Designing a minibinder against a Glycine pentatricopeptide repeat protein

The target was a pentatricopeptide repeat-containing protein from Glycine subgen. Soja.

Target sequence: MIVASNEHSYYRDGVELFCMMLDQGMLPDGFAFSAVLQLCVGLDSVELGEMVHAHVVVTRFFMHTIVGTSLLNMYAKLGENENSVKVFNSMPVRNIVSWNAMISGFTSNTYKHLIEA

Starting binder sequence: MRTLRELVDEAKDILRRMRRASSKDEIRRLYREFLRVANSAQDVDYGEDADDLFDELRDIVYEVDRYARRNR

The predicted pose of the binder on its target:
């Protein structure tokens, strides 16, 4: 219990640092975007992921395949298939990692729906 | 089909509406609408003013994000 609370506090501290970076007018790089997208998965927060997505777009880092792939993986891990499809279709370059992430996301979401039925 | 200028203008309108909203539920609805608009910029053709318009949109994204975080 205490360890689980510290993990969420750690993840929120990481997001806070990202927000402080933005508030100072600093442009995130590909490492910063990839790191904060992993924190969004750790917090199980689609809304934070969508916020980071907006920053990726407006800083024009969406053109970088590594950042686009990180965004795709984030949505897939959160079960956000509609957002995953949007990212995948908008990527200028799709590699084997992006194709595998899409396939894995559909398999997981379909499996979850079958279990709930 | 949408231009970057149109997206920037829509983003400005949403921010103005968020500042005038009277409930946290309305702020959250407008924030979701804002994120959809900002993310749509990934699909637009860039004009000769694109750098200036992206800078303007980025400033709006920062302000909307900060406002939403403070009014949760």
């Amino acid at each position: 219990m205490i360890v689980a609370s510290n993990e969420h506090s750690y993840y929120r501290d990481g997001v806070e640092l990202f927000c402080m970076m933005l508030d100072q007018g600093m442009l995130p790089d590909g490492f910063a975007f990839s790191a904060v997208l992993q924190l969004c998965v750790g917090l199980d927060s689609v809304e934070l992921g969508e916020m980071v997505h907006a920053h990726v777009v407006v800083t024009r880092f969406f053109m970088h395949t590594i950042v686009g792939t990180s965004l795709l993986n984030m949505y897939a891990k959160l079960g956000e298939n509609e957002n995953s499809v949007k990212v995948f279709n908008s990527m200028p370059v799709r590699n084997i990692v992006s194709w595998n992430a899409m396939i894995s996301g559909f398999t997981s979401n379909t499996y979850k729906h079958l279990i709930e039925a | 089909m949408r231009t970057l200028r149109e997206l920037v203008d829509e983003a400005k309108d949403i921010l103005r509406r968020m500042r005038r909203a009277s409930s946290k539920d309305e702020i959250r609805r407008l924030y979701r609408e804002f994120l959809r608009v900002a993310n749509s910029a990934q699909d637009v053709d860039y004009g000769e003013d694109a750098d200036d318009l992206f800078d303007e949109l980025r400033d709006i994204v920062y302000e909307v994000d900060r406002y939403a975080r403070r009014n949760r």

All structures and binding effects described here were predicted by computation, and none was measured.

The first design made the swap L35E and came out far behind the starting binder in the prediction. Leu35, on the binder's second helix, had rested against the target's Glu50 and Met51. With glutamate there, no reliable bound arrangement emerged. A negative charge so near Glu50 was probably repelled, and the swap was dropped.

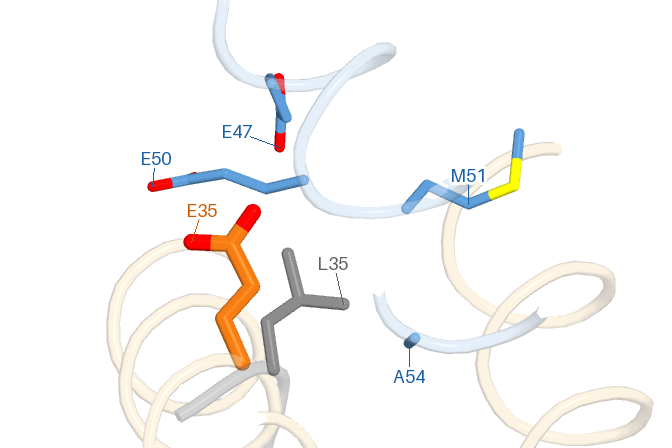
L35E laid onto the earlier design's pose near target Glu47, Glu50, Met51 and Ala54, with the old side chain gray, the new one orange and target residues blue. Only one of the repeated predictions is pictured each time, with dashes for its possible hydrogen bonds; the text goes by what most predictions agree on, which may be fewer bonds.

D65R, on the third helix, came out ahead in the prediction. Asp65 had touched only the target's Met51. The longer arginine lay against Cys19, Leu22, Met51 and His55, hydrogen-bonded to the backbone of Cys19 and formed a salt bridge with Asp23. Its reach and positive charge likely both helped, and this became the best design so far.

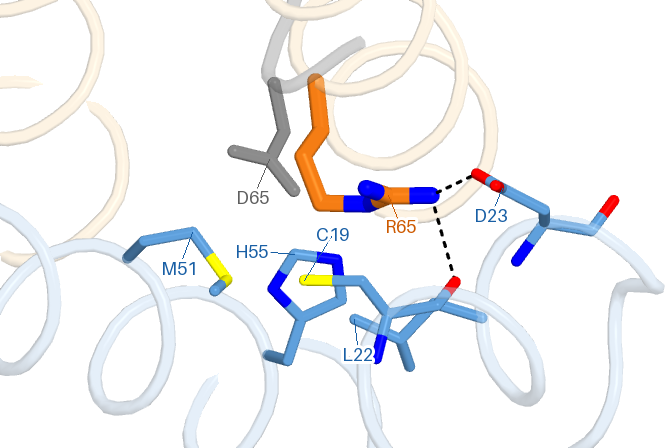
D65R with target Cys19, Leu22, Asp23, Met51 and His55.

Combining A38M, D51G and R66K put the next design far behind, with no dependable complex predicted. Binder Ala38 had grazed the target's Ala54 and Val57, Asp51 had paired with Arg60, and Arg66 had leaned on Asp23. Crowding by methionine, a lost salt bridge or a helix loosened by glycine could each have contributed. None of the swaps was kept.

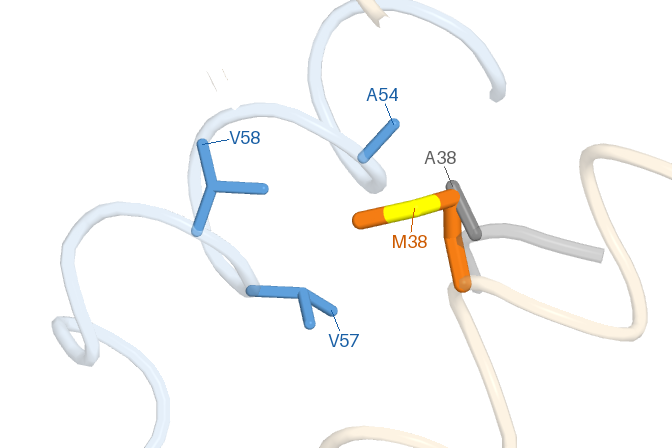
A38M with target Ala54, Val57 and Val58.

With V61Y, the prediction fell behind the best design so far. Tyrosine kept the valine's contacts with the target's His55 and Val58 and added a hydrogen bond to His55. However, the neighboring binder residue Tyr62 lost its hold on Leu22, Gly25 and the backbone of Met26. The larger ring may have disturbed the local fit, so valine stayed.

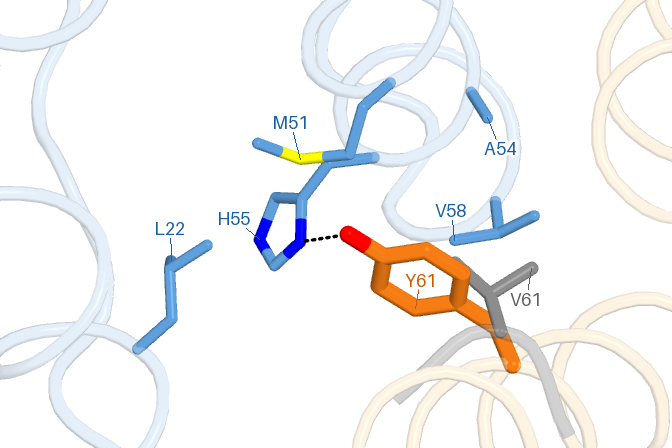
V61Y with target Leu22, Met51, Ala54, His55 and Val58.

F54Y left the prediction about level. Either ring lay against the target's Arg60, and the added hydroxyl found no partner. Elsewhere, binder Val61 gained contact with Ala54, while Tyr62 and Arg65 lost hydrogen bonds to the target's backbone. Phenylalanine was retained.

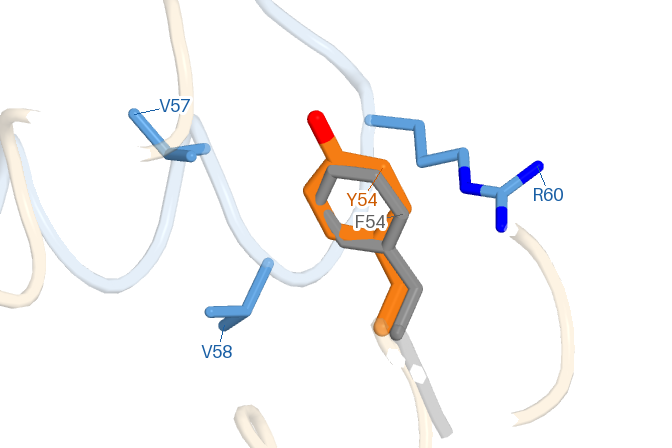
F54Y with target Val57, Val58 and Arg60.

The swap L35N moved the design ahead in the prediction. Like leucine, asparagine sat against the target's Glu50 and Met51. Nearby, binder Arg32 gained a salt bridge with Glu50 and Tyr31 reached Met51, although Tyr62 and Arg65 gave up backbone hydrogen bonds. A small, neutral polar side chain may suit this acidic patch better than leucine, without the repulsion expected of glutamate. Asn35 joined Arg65 in the best design so far.

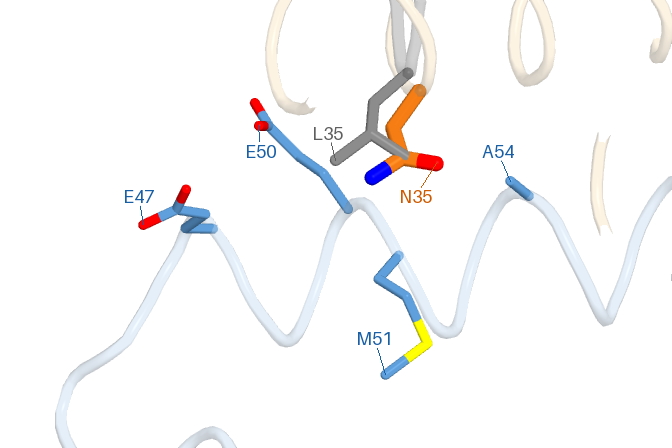
L35N with target Glu47, Glu50, Met51 and Ala54.

A design carrying A38L came out behind. Alanine had scarcely reached the target, whereas leucine pressed against Ala54 and Val58. New contacts appeared elsewhere too, but binder Arg28 lost its salt bridge to Glu47, Arg32 stopped resting on Glu50 and Tyr62 left Leu22. The extra bulk seemed to shift the binder at a net cost, and alanine remained.

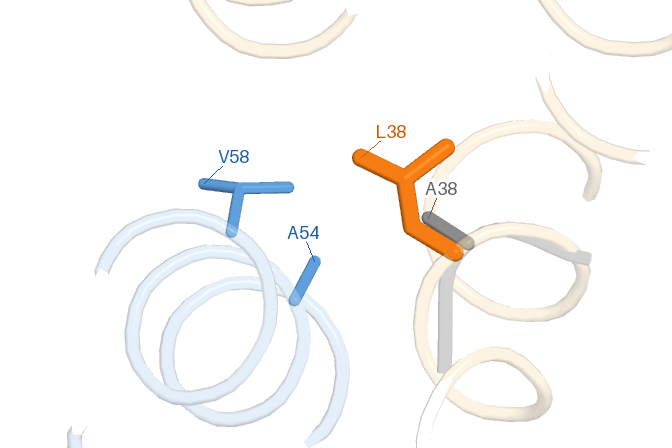
A38L with target Ala54 and Val58.

Together, D52P, R58Q and V64A came out ahead in the prediction. Binder positions 52 and 64 had no lasting contact with the target before or after. At binder position 58, glutamine kept the arginine's contact with the target's Val58 and added a hydrogen bond to its backbone, while Asn35 slipped off Met51. That bond was a plausible source of the gain, but no swap was tested alone. All three passed into the best design so far.

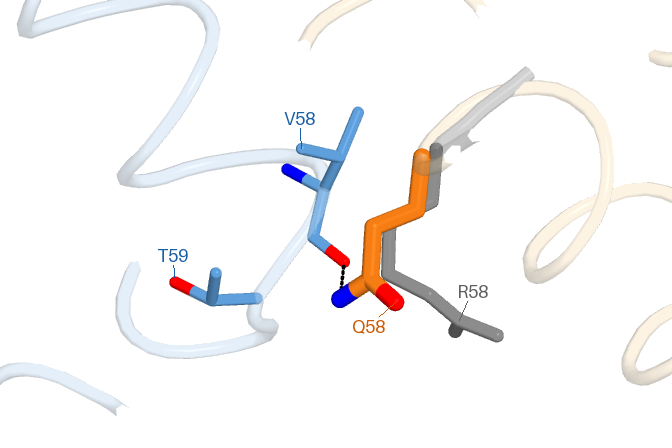
R58Q with target Val58 and Thr59.

Q42Y made little difference to the prediction. Binder Gln42 had hydrogen-bonded to the target's His53 and Ser90 while lying against Val57, Phe62 and Ser90. Tyrosine preserved the packing but lost those bonds, and binder Asp43 and Gln58 lost theirs too. The ring's broad surface, or a new bond from binder Asn39 to the backbone of Glu50, may have compensated. Glutamine stayed.

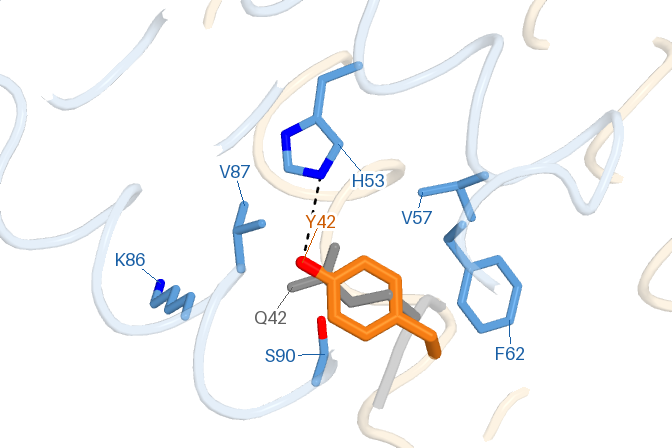
Q42Y with target His53, Val57, Phe62, Lys86, Val87 and Ser90.

The prediction was also roughly unchanged by D51Q. The binder's salt bridge to the target's Arg60 became a hydrogen bond to the same residue, suggesting that a neutral polar partner could serve as well as a charged one. The swap was not carried forward.

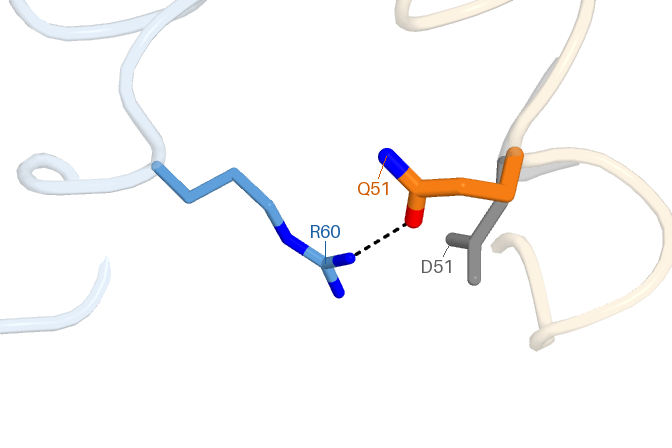
D51Q with target Arg60.

The trio N35R, Q42F and Q58W landed far behind in the prediction. Arg35 left the target's Glu50 and only brushed Glu47. Phe42 lay against His53 and Val57 without the glutamine's hydrogen bonds, and Trp58 covered Val58 and Thr59 but lost the backbone bond. Despite new salt bridges elsewhere, binder Arg28, Tyr31 and Arg32 lost contacts with Glu47 and Met51. The larger side chains may have jointly displaced the binder, and all were discarded.

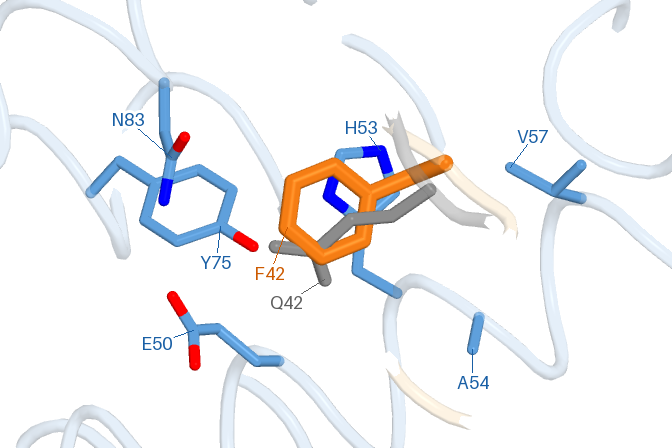
Q42F, with the old binder laid onto the new pose, near target Glu50, His53, Ala54, Val57, Tyr75 and Asn83.

L57E sent the design far behind as well. Binder Leu57 had packed against the target's Val58, and with glutamate the prediction offered no trustworthy placement. Burying a charge beside a nonpolar valine would be costly, which may explain the result. Leucine was kept.

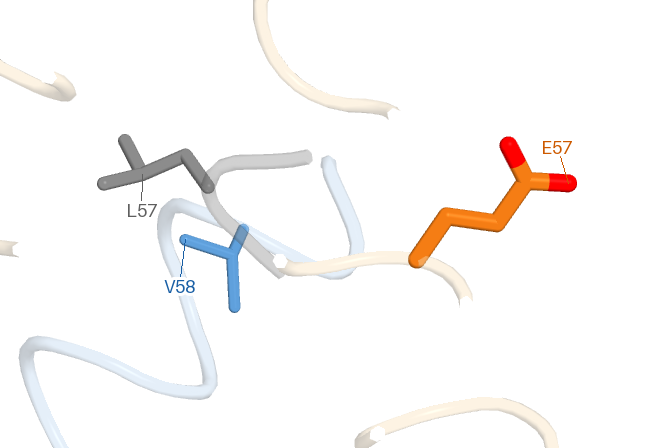
L57E laid onto the earlier design's pose, beside target Val58.

Next, R28M, Q42I and L57A together came out behind the best design so far. Met28 abandoned the arginine's salt bridge to the target's Glu47, though binder Arg32 formed one instead. Ile42 still met Val57, Phe62 and Ser90 but could not hydrogen-bond through its side chain, and Ala57 still touched Val58. Binder Gln58 and Arg65 also lost hydrogen bonds. The setback could not be assigned to one swap, and none was adopted.

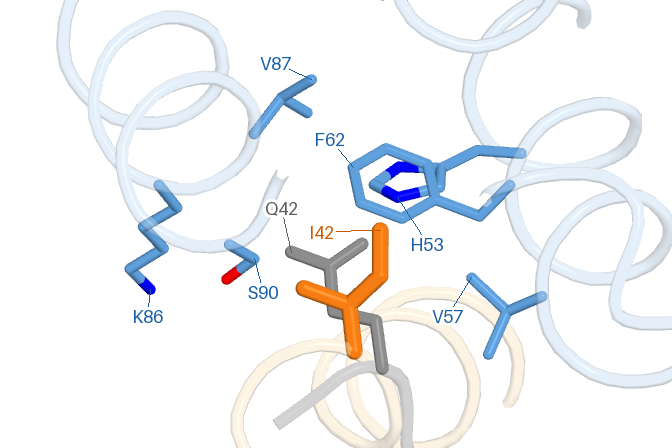
Q42I with target His53, Val57, Phe62, Lys86, Val87 and Ser90.

F54E finished about even in the prediction. Phenylalanine's packing against the target's Val58 and Arg60 gave way to a salt bridge with Arg60, and binder Gln58 lost its backbone bond. Charge pairing apparently made up for the missing ring, but with no clear gain Phe54 remained.

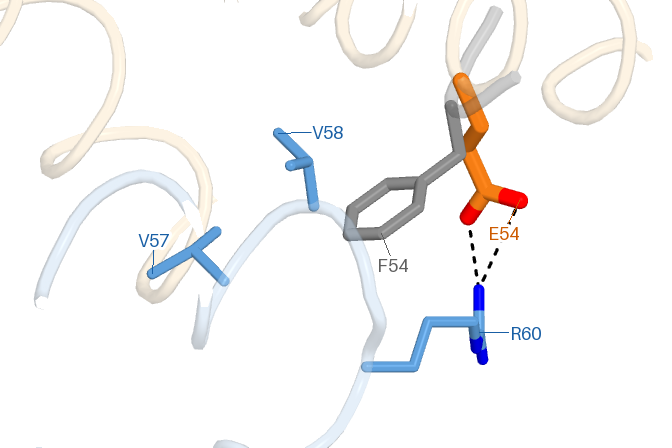
F54E with target Val57, Val58 and Arg60.

With R28V, R32H and Q42F, the design came out far behind. Val28 lost the target's Glu47, while His32 touched Glu47 but gave up the salt bridge to Glu50. Phe42 lay against His53, Val57, Phe62 and Ser90 without hydrogen bonds. Since tyrosine had been tolerated there, removing both arginines from the acidic patch was a likely cause, though it was not isolated. The swaps were dropped.

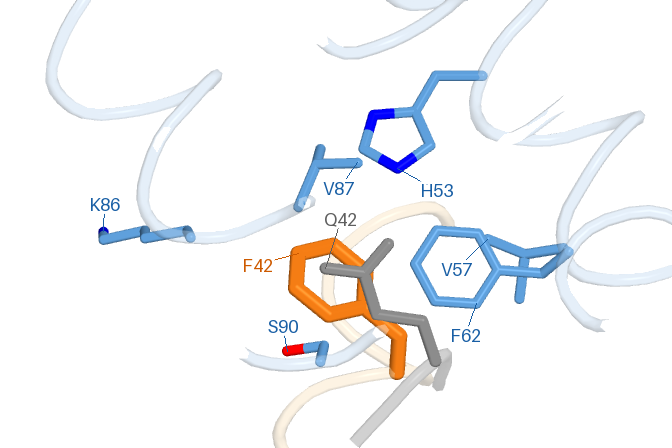
Q42F with target His53, Val57, Phe62, Lys86, Val87 and Ser90.

D43E held roughly level in the prediction. Binder Asp43 had hydrogen-bonded to the target's Ser90, whereas the longer glutamate only skimmed Lys86 and Ser90, and binder Asn35 regained Met51. The lost bond seemed to matter little, and aspartate stayed.

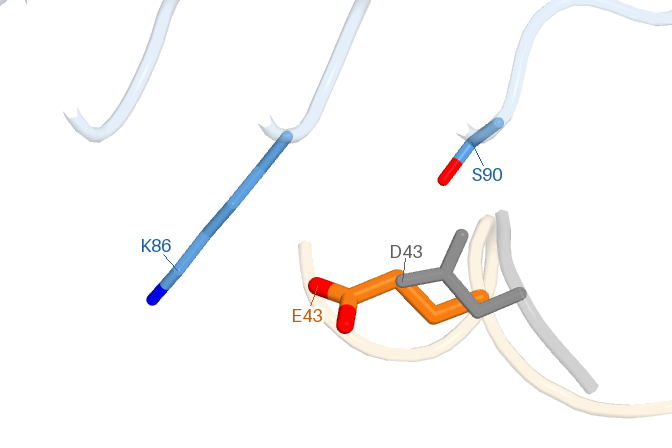
D43E with target Lys86 and Ser90.

The best design overall carried L35N, D52P, R58Q, V64A and D65R. It came out far ahead of the starting binder, with a confidently predicted interface.

Final binder sequence: MRTLRELVDEAKDILRRMRRASSKDEIRRLYREFNRVANSAQDVDYGEDADPLFDELQDIVYEARRYARRNR

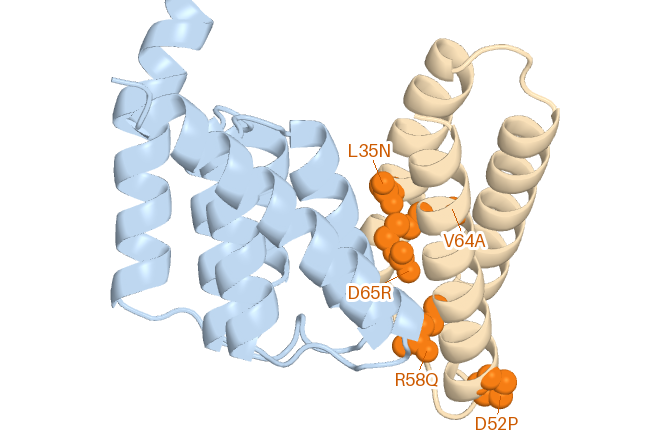
The final complex, with the target pale blue, the binder pale orange and side chains that differ from the start as orange spheres.

Against this target, the predictions favor positive charge facing the acidic residues: binder Arg28, Arg32 and Arg36 toward Glu47 and Glu50, and Arg65 and Arg69 toward Asp23 and Glu16. Of these, only Arg65 was tested alone. Beside Glu50, position 35 did best with a small, neutral polar side chain.

In the middle of the interface, the predictions favor nonpolar side chains of modest size, with binder Ala38, Leu57 and Val61 around the target's Ala54, His55 and Val58. Binder Asn39, Gln42 and Gln58 supply hydrogen bonds to His53, Ser90 and the target's backbone, although position 42 also accepted tyrosine. Positions 51 and 54, facing Arg60, and position 43, near Ser90, tolerated the single swaps tried. The predictions argue against glutamate at 35 or 57, extra bulk at 38 or 61 and, less certainly, removing the arginines at 28 and 32.